Mutations at the interface of a minibinder and a bacterial nuclease

The target is a bacterial nuclease: MTLKNTYIYNAFVHKVVDGDTFDVTIDLGFSVTSFQRIRLYGIDAYETSLRRGTTPEEKEKGLAAKHLLQERLEGKNVVLETIQDKQGKYGRYLANVYIDGESVADILTKHAFVKQ

The starting design is a minibinder of 68 residues: QQQLTQQELMAAYLQQRRYIRRRMRQQGQGQGQGADLDDDELDDNPQFQQQLMRNFQQFLQRVQRRRQ

In silico complex, binder last:
């Protein structure tokens, strides 16, 4: 019998870095944990600094998104569903993230905090 | 052989952030860099992030070994 691999983990959120990036400790089971930087899959959050091409209005949205997620996620447990369970070249894993059963990507989309 | 609580995990993480920030400040005193970076600037700093990942992962591994 061959079981499907499941890439779903409980994790603790240490810090919201910006509107799509978090630092977490992941519970891998068997008393093993891993500290990783996670990027939300499939979304592109507004930038939080005035850098190349970022308007003040886009920065305001980026900071609002970051502050919303800090209030909802920091110090809390989330569920991660990692995409292909691999790390990109910048040391980040891509994942869907859920807080209390609610998709973080959906929360950001409902508040229009993602770039089209 | 107990799991760390959320409070213990957060406290250890924040302690590592303070430690690394202090070390970078000491190393940068003569050039005026790194001394007063806020948390957002630190999170974008590759040297800081690399050191945090290394140090905190080592902390987690030590906790795991003691629980076995």
């Amino acid at each position: 019998m061959t079981l499907k691999n499941t890439y779903i983990y409980n994790a603790f959120v240490h810090k919201v870095v910006d509107g799509d990036t978090f630092d977490v400790t992941i519970d891998l089971g068997f008393s093993v944990t891993s500290f990783q930087r996670i990027r939300l899959y499939g979304i592109d959050a507004y930038e939080t600094s005035l850098r190349r091409g970022t308007t003040p209005e886009e920065k305001e949205k980026g900071l609002a998104a970051k502050h919303l997620l800090q209030e909802r996620l920091e110090g809390k447990n989330v569920v991660l569903e990692t995409i292909q369970d691999k790390q990109g070249k910048y040391g980040r894993y891509l994942a869907n993230v859920y807080i209390d059963g609610e998709s973080v990507a959906d929360i950001l989309t409902k508040h229009a905090f993602v770039k089209q | 052989q107990q799991q760390l609580t959320q409070q213990e995990l957060m406290a250890a993480y924040l302690q590592q952030r303070r430690y690394i920030r202090r070390r970078m400040r000491q190393q940068g005193q003569g050039q005026g860099q790194g001394a007063d970076l806020d948390d957002d600037e630190l999170d974008d700093n590759p040297q800081f992030q690399q050191q945090l990942m290394r140090n905190f992962q080592q902390f987690l591994q030590r906790v795991q070994r003691r629980r076995q």

All structures and effects on binding described here are computed rather than measured, and they may be mistaken.

If the mutations tyrosine 13 to asparagine and phenylalanine 56 to glutamine are engineered into this binder, the target is predicted to find it a far looser partner. In the starting design, Tyr13 on the first helix and Phe56 on the third both rest against the target's His14 and Phe35, and Tyr13 also meets target Lys15. The variant has no reliable bound position. Small amides probably cover this aromatic patch poorly, though the two mutations cannot be judged separately.

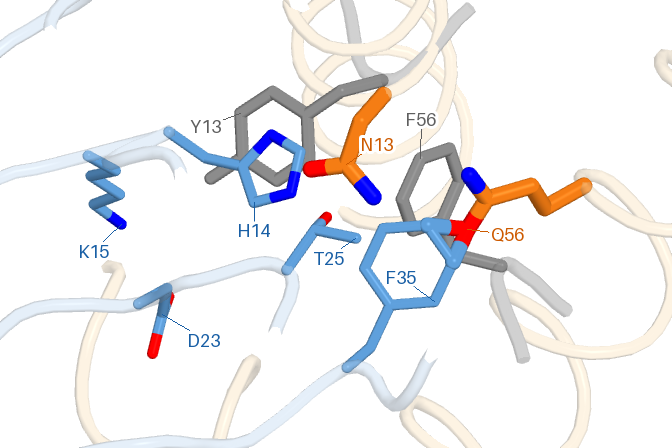
Tyrosine 13 to asparagine and phenylalanine 56 to glutamine, with old side chains in gray, new ones in orange, and target His14, Lys15 and Phe35 among the residues in blue. Only one of the repeated predictions is pictured each time, with dashes for its possible hydrogen bonds; the text goes by what most predictions agree on, which may be fewer bonds.

As for aspartate 39 to glutamate with leucine 60 to methionine, the binder is expected to bind worse than the starting design. Either acid at position 39, on the second helix, only grazes target Lys15. On the third helix, Leu60 lies against target Thr25 and Phe35, whereas methionine merely brushes Thr33. Binder Asp44 also loses its salt bridge to target Arg51, and binder Gln64 leaves target Ser31. Both the thinner packing and the missing charge pair may contribute.

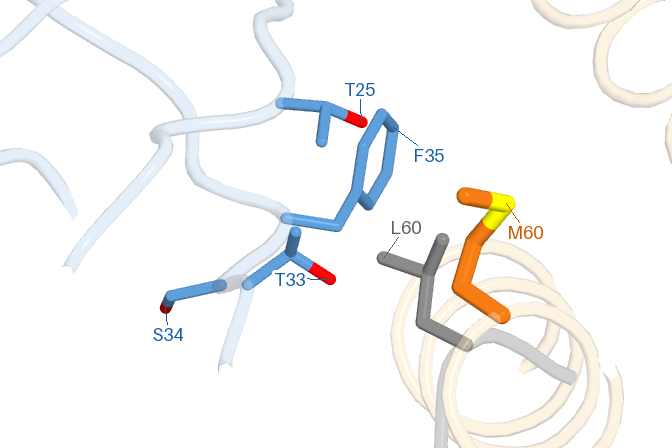
Leucine 60 to methionine, beside target Thr25, Thr33, Ser34 and Phe35.

Due to tyrosine 13 to leucine and arginine 17 to aspartate, the modelled interaction is severely undermined. The binder's Arg17 touches target Lys15 despite their like charges, so an acid might seem a natural fit, yet no convincing complex emerges. Losing the tyrosine ring could outweigh any electrostatic benefit, or the nearby target Asp23 could repel the new acid.

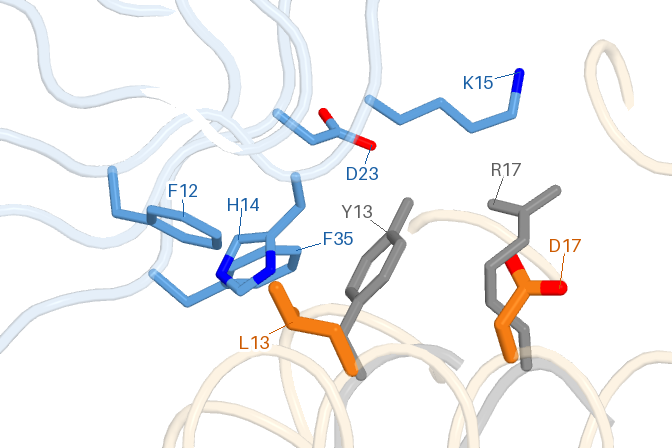
Tyrosine 13 to leucine and arginine 17 to aspartate, overlaid on the earlier pose near target His14, Lys15, Asp23 and Phe35.

Introducing phenylalanine 56 to asparagine and leucine 60 to tyrosine lowers the binder's predicted affinity. Asn56 still touches target Phe35 but no longer reaches His14. Tyr60 keeps the leucine's contacts with target Thr25 and Phe35 and adds a hydrogen bond to Thr25. That bond may not repay the cost of placing polar groups against an aromatic surface.

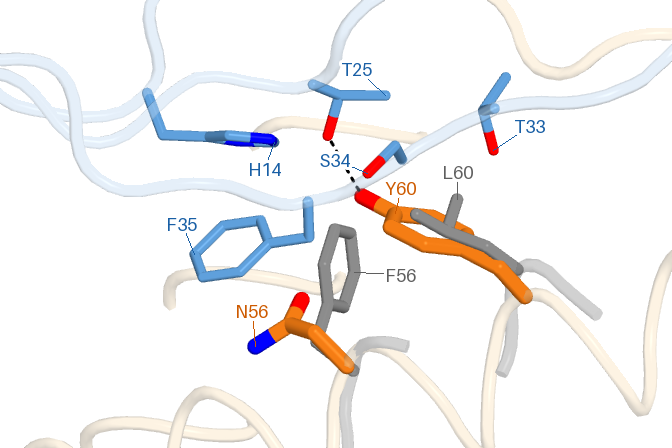
Phenylalanine 56 to asparagine and leucine 60 to tyrosine, with target His14, Thr25 and Phe35.

Versus the starting design, still the best so far, the glutamine 49 to asparagine variant is predicted to be much the weaker binder. Gln49, on the third helix, lies along target Arg37 and hydrogen bonds to it, while the variant cannot be placed with confidence. Asparagine keeps the amide but has less hydrocarbon to lay against the arginine, which suggests that packing matters here.

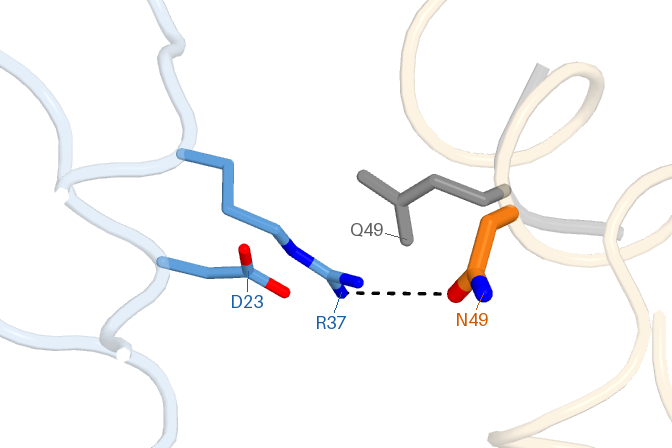
Glutamine 49 to asparagine, near target Asp23 and Arg37.

If you change phenylalanine 56 to methionine in this binder, predicted binding goes up sharply. Methionine stays against target Phe35 and gives up His14. Elsewhere, binder Tyr13 now meets target Asp23, and binder Asp43 gains a salt bridge to target Arg37 while ceasing to pack against Lys15. Binder Gln57 loses a hydrogen bond to the backbone of target Thr33, and binder Arg17 approaches the like charge of Arg37. A flexible, unbranched side chain may let the surrounding interface settle more favorably overall. This variant becomes the best design so far, and the next mutations are made on it.

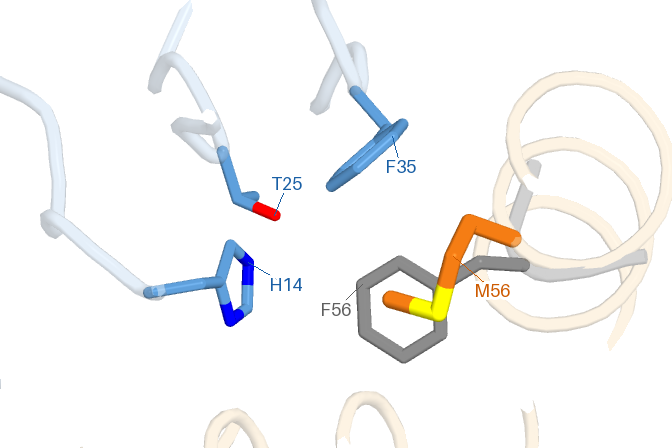
Phenylalanine 56 to methionine, with target His14, Thr25 and Phe35.

If methionine 56 to leucine is built into this design, the target is expected to find it a much looser partner. Both side chains touch target Phe35, so the contacts do not explain the difference. Hydrophobicity alone seems insufficient, and the branched leucine may fit the space less well.

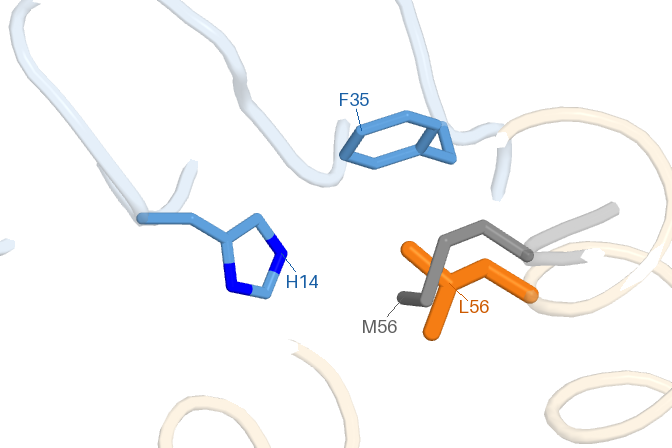
Methionine 56 to leucine, beside target His14 and Phe35.

As for leucine 9 to valine with glutamine 57 to leucine, the binder ends up binding far worse in the prediction. Val9, on the first helix, keeps target Phe12 and adds His14 and Thr25. Leu57, on the third, keeps target Phe35 and adds Ser34. Binder Leu60, however, comes away from Phe35. The new contacts may therefore reflect a shift of the helices more than an improved fit.

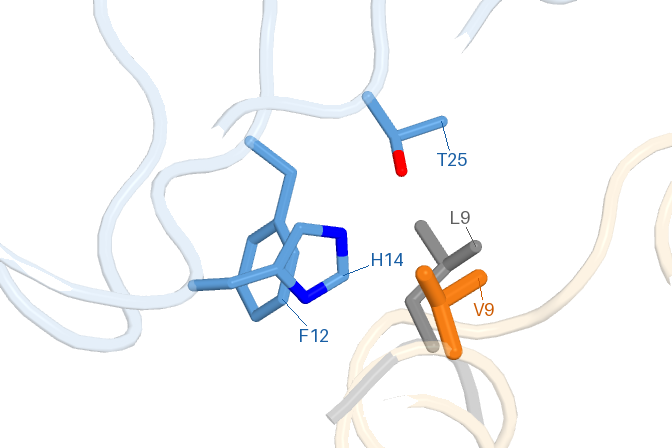
Leucine 9 to valine, with target Phe12, His14 and Thr25.

Due to methionine 10 to alanine and methionine 56 to phenylalanine, the computed interaction is greatly weakened. Binder Met10 spans target Phe12 and His14, whereas alanine reaches only Phe12. Phe56 regains His14, but binder Tyr13 stops packing against target Asp23 and binder Leu60 leaves target Thr33. Undoing the earlier gain at position 56 could account for the result, so the cost of the alanine is uncertain.

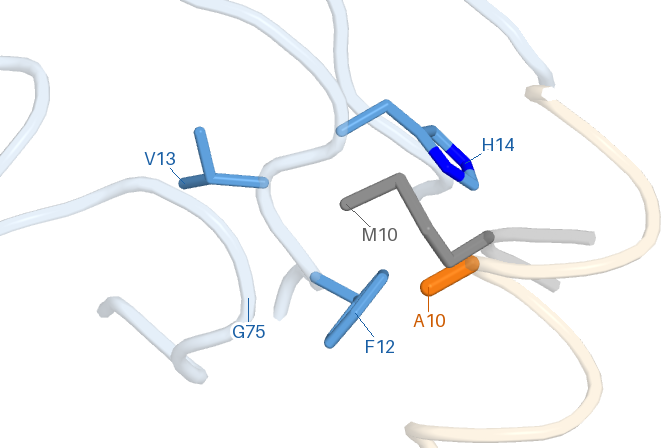
Methionine 10 to alanine, near target Phe12, Val13, His14 and Gly75.

Introducing tyrosine 13 to glutamine lowers the predicted affinity steeply. In the best design so far, Tyr13 nestles among target His14, Lys15, Asp23 and Phe35 and hydrogen bonds to Asp23. With glutamine, no dependable binding mode appears. This single mutation isolates the tyrosine's importance, and suggests that a side chain able to hydrogen bond is not enough without the broad ring.

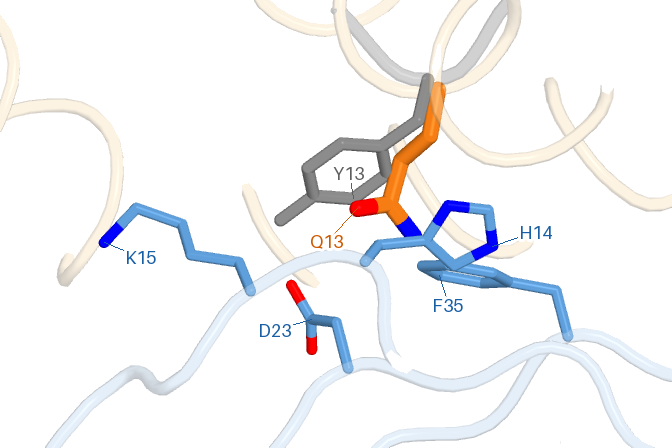
Tyrosine 13 to glutamine, overlaid on the earlier pose among target His14, Lys15, Asp23 and Phe35.

Versus the best design so far, the variant with aspartate 40 to serine and leucine 52 to valine is predicted to be a far weaker binder. Binder Asp40 normally forms a salt bridge with target Lys66, and binder Leu52 helps cover target Phe35. The variant's placement is uncertain. Serine lacks the charge and valine has less reach, and either could be responsible.

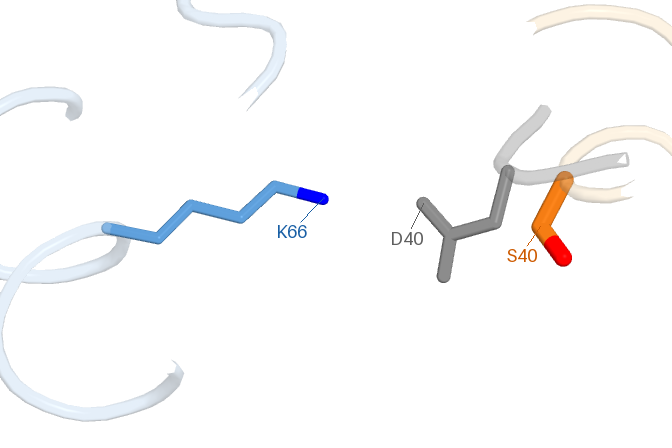
Aspartate 40 to serine, overlaid on the earlier pose beside target Lys66.

If you change glutamine 57 to tyrosine, predicted binding stays about where it is. Binder Gln57 leans on target Phe35, while the tyrosine makes no lasting contact with the target. The glutamine's packing thus appears to contribute little. The mutation is not carried forward.

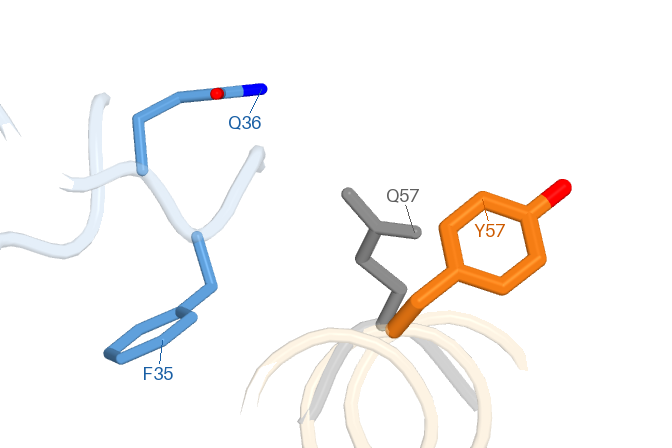
Glutamine 57 to tyrosine, near target Phe35 and Gln36.

If tyrosine 13 to lysine is engineered into the binder, the target is predicted to hold it far more loosely. Lysine could in principle pair with target Asp23, but the variant finds no well-defined position. It offers no flat face to target His14 and Phe35 and would bring a positive charge near Lys15, both plausible penalties.

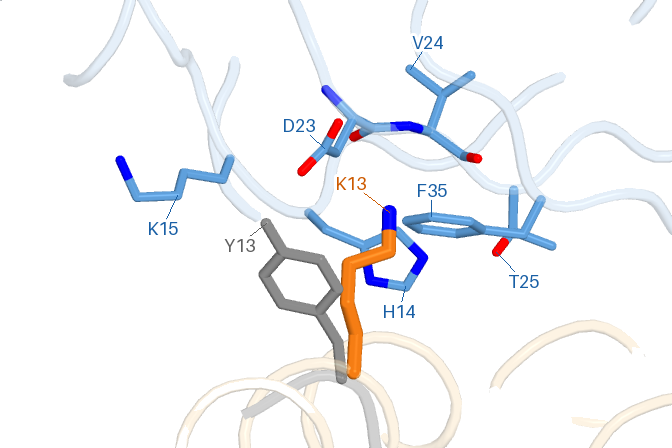
Tyrosine 13 to lysine, overlaid on the earlier pose among target His14, Lys15, Asp23 and Phe35.

As for tyrosine 13 to glutamine with glutamine 64 to valine, the binder is expected to bind far worse. Gln64, near the end of the third helix, ordinarily touches target Val32, but this variant gives no trustworthy complex for comparison. Glutamine at position 13 has a similar effect alone, so little can be inferred about the valine.

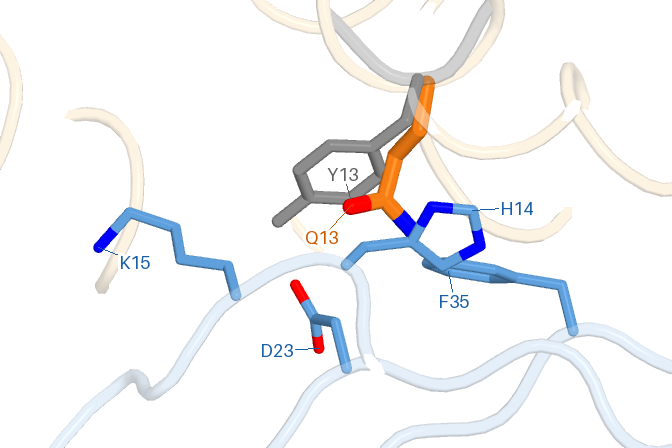
Tyrosine 13 to glutamine in the double variant, overlaid on the earlier pose with target His14, Lys15, Asp23 and Phe35.

Due to aspartate 43 to glutamate, the predicted interaction is badly undermined. Asp43, on the second helix, forms salt bridges with target Lys15 and Arg37, touches Val17 and shares a backbone hydrogen bond with Arg37. Glutamate retains only the bridge to Lys15, and binder Asp40 also parts from target Lys66. Since the charge is unchanged, the extra length probably spoils a closely spaced arrangement.

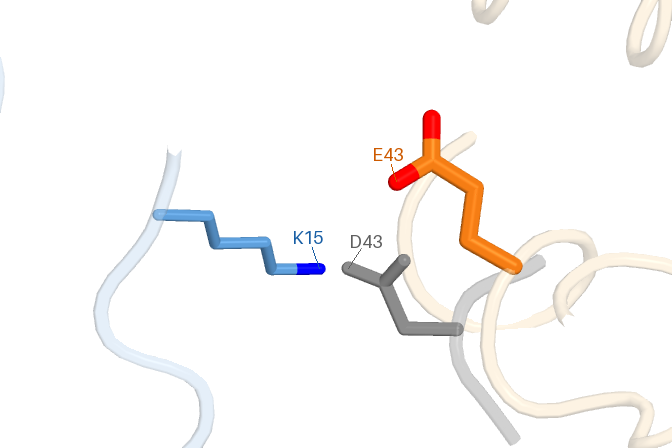
Aspartate 43 to glutamate beside target Lys15, with the earlier binder overlaid on the new pose.

Introducing aspartate 43 to methionine and leucine 60 to lysine greatly reduces the computed affinity. No bound arrangement is predicted with any assurance. Methionine cannot form the aspartate's salt bridges, and lysine puts a charge where Leu60 covers target Thr25, Thr33, Ser34 and Phe35. Either mismatch might suffice.

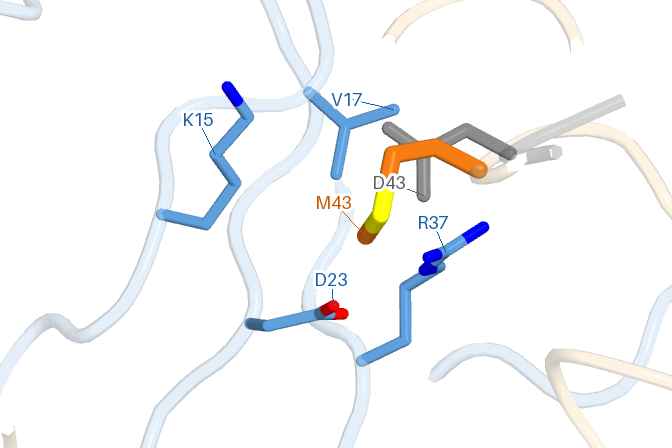
Aspartate 43 to methionine, with target Lys15, Val17, Asp23 and Arg37.

Versus the best design so far, the variant with aspartate 40 to valine and leucine 60 to phenylalanine is modelled as much the weaker binder. Val40 loses the salt bridge to target Lys66 and finds no stable contact in its place. Phe60 keeps target Thr25 and Thr33 but misses Ser34 and Phe35. The rigid ring may follow this strand surface less well than leucine, although its effect cannot be separated from the loss of charge.

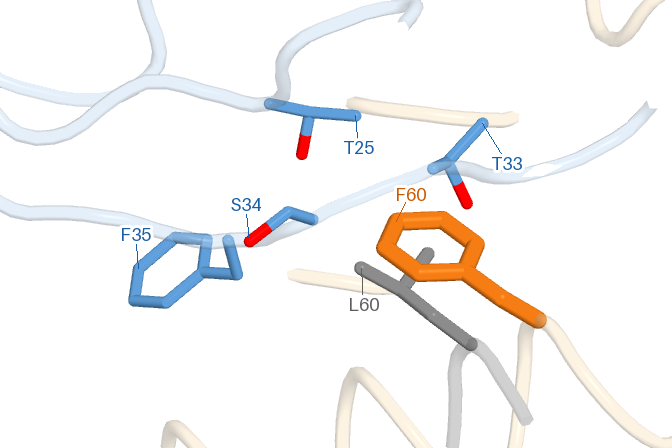
Leucine 60 to phenylalanine, beside target Thr25, Thr33, Ser34 and Phe35.

If you change glutamine 49 to leucine and glutamine 57 to asparagine, predicted binding goes up. Leu49 lies against target Arg37 without the former hydrogen bond, consistent with nonpolar packing being what this position needs. Asn57 still touches target Phe35 and adds a hydrogen bond to its backbone. Binder Gln6 gains a hydrogen bond to target Asn77, while binder Asp43 loses its bridge to target Lys15. Neither mutation can be credited alone, and both join Met56 in the best design so far.

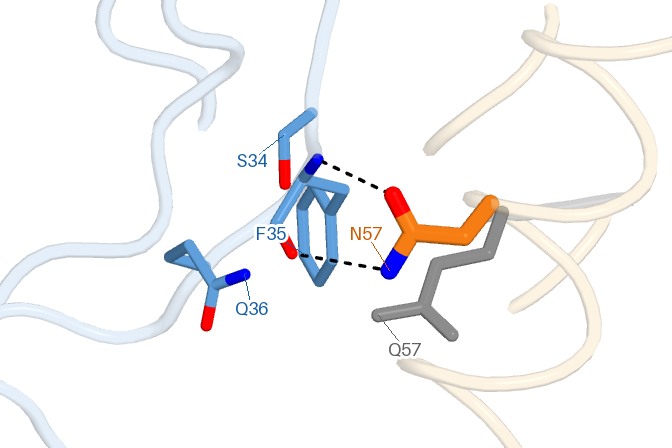
Glutamine 57 to asparagine, with target Ser34, Phe35 and Gln36.

If glutamine 6 to tryptophan and tyrosine 13 to lysine are engineered into that design, the target is expected to find it a far looser partner. Binder Gln6 touches target Phe12 as well as bonding to Asn77, and the variant yields no credible pose in which to assess the tryptophan. Lysine at position 13, already damaging alone, is a sufficient likely cause. Neither mutation is kept.

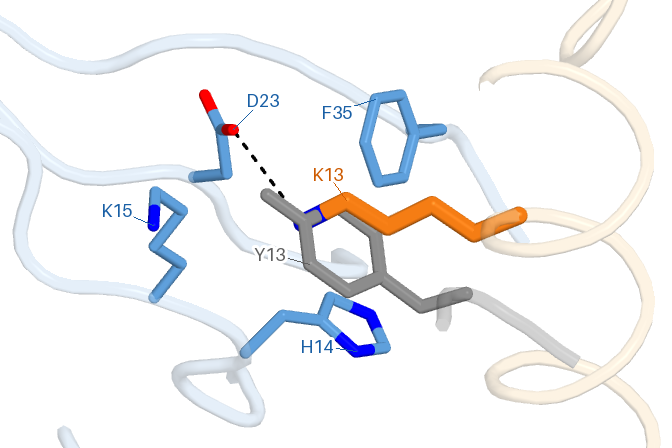
Tyrosine 13 to lysine in the double variant, among target His14, Lys15, Asp23 and Phe35.

The best design overall carries glutamine 49 to leucine, phenylalanine 56 to methionine and glutamine 57 to asparagine. Its interface is modelled with confidence, and it is predicted to bind far better than the starting design.

Its sequence is: QQQLTQQELMAAYLQQRRYIRRRMRQQGQGQGQGADLDDDELDDNPQFLQQLMRNMNQFLQRVQRRRQ

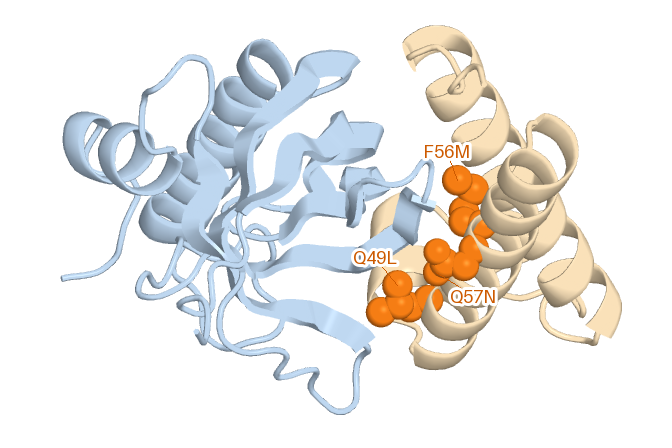
The final complex, with the target in pale blue, the binder in pale orange and the side chains that differ from the start as orange spheres.

The predictions favor a binder that surrounds the target's Phe35 with well-fitted, largely nonpolar side chains. Binder position 13 calls for tyrosine, with its ring against target His14 and Phe35 and a hydrogen bond to Asp23. Position 56 prefers methionine to phenylalanine or leucine. Binder Leu52, Met53 and Leu60 complete the cover, while Leu9 and Met10 lie on target Phe12, although none of these is tested alone. Leucine at position 49, against target Arg37, and asparagine at position 57, bonded to the target's backbone, are favored as a pair.

The predictions also favor an acidic second helix, with binder Asp39, Asp40, Asp43 and Asp44 facing target Lys15, Lys66, Arg37 and Arg51 respectively. The evidence is clearest at position 43, where even glutamate is a poor substitute. The changes to avoid are replacing the binder's Tyr13, lengthening Asp43, and placing asparagine at 49 or leucine at 56. With less certainty, the predictions also argue against neutralizing Asp40 or Asp43 and against exchanging Leu60.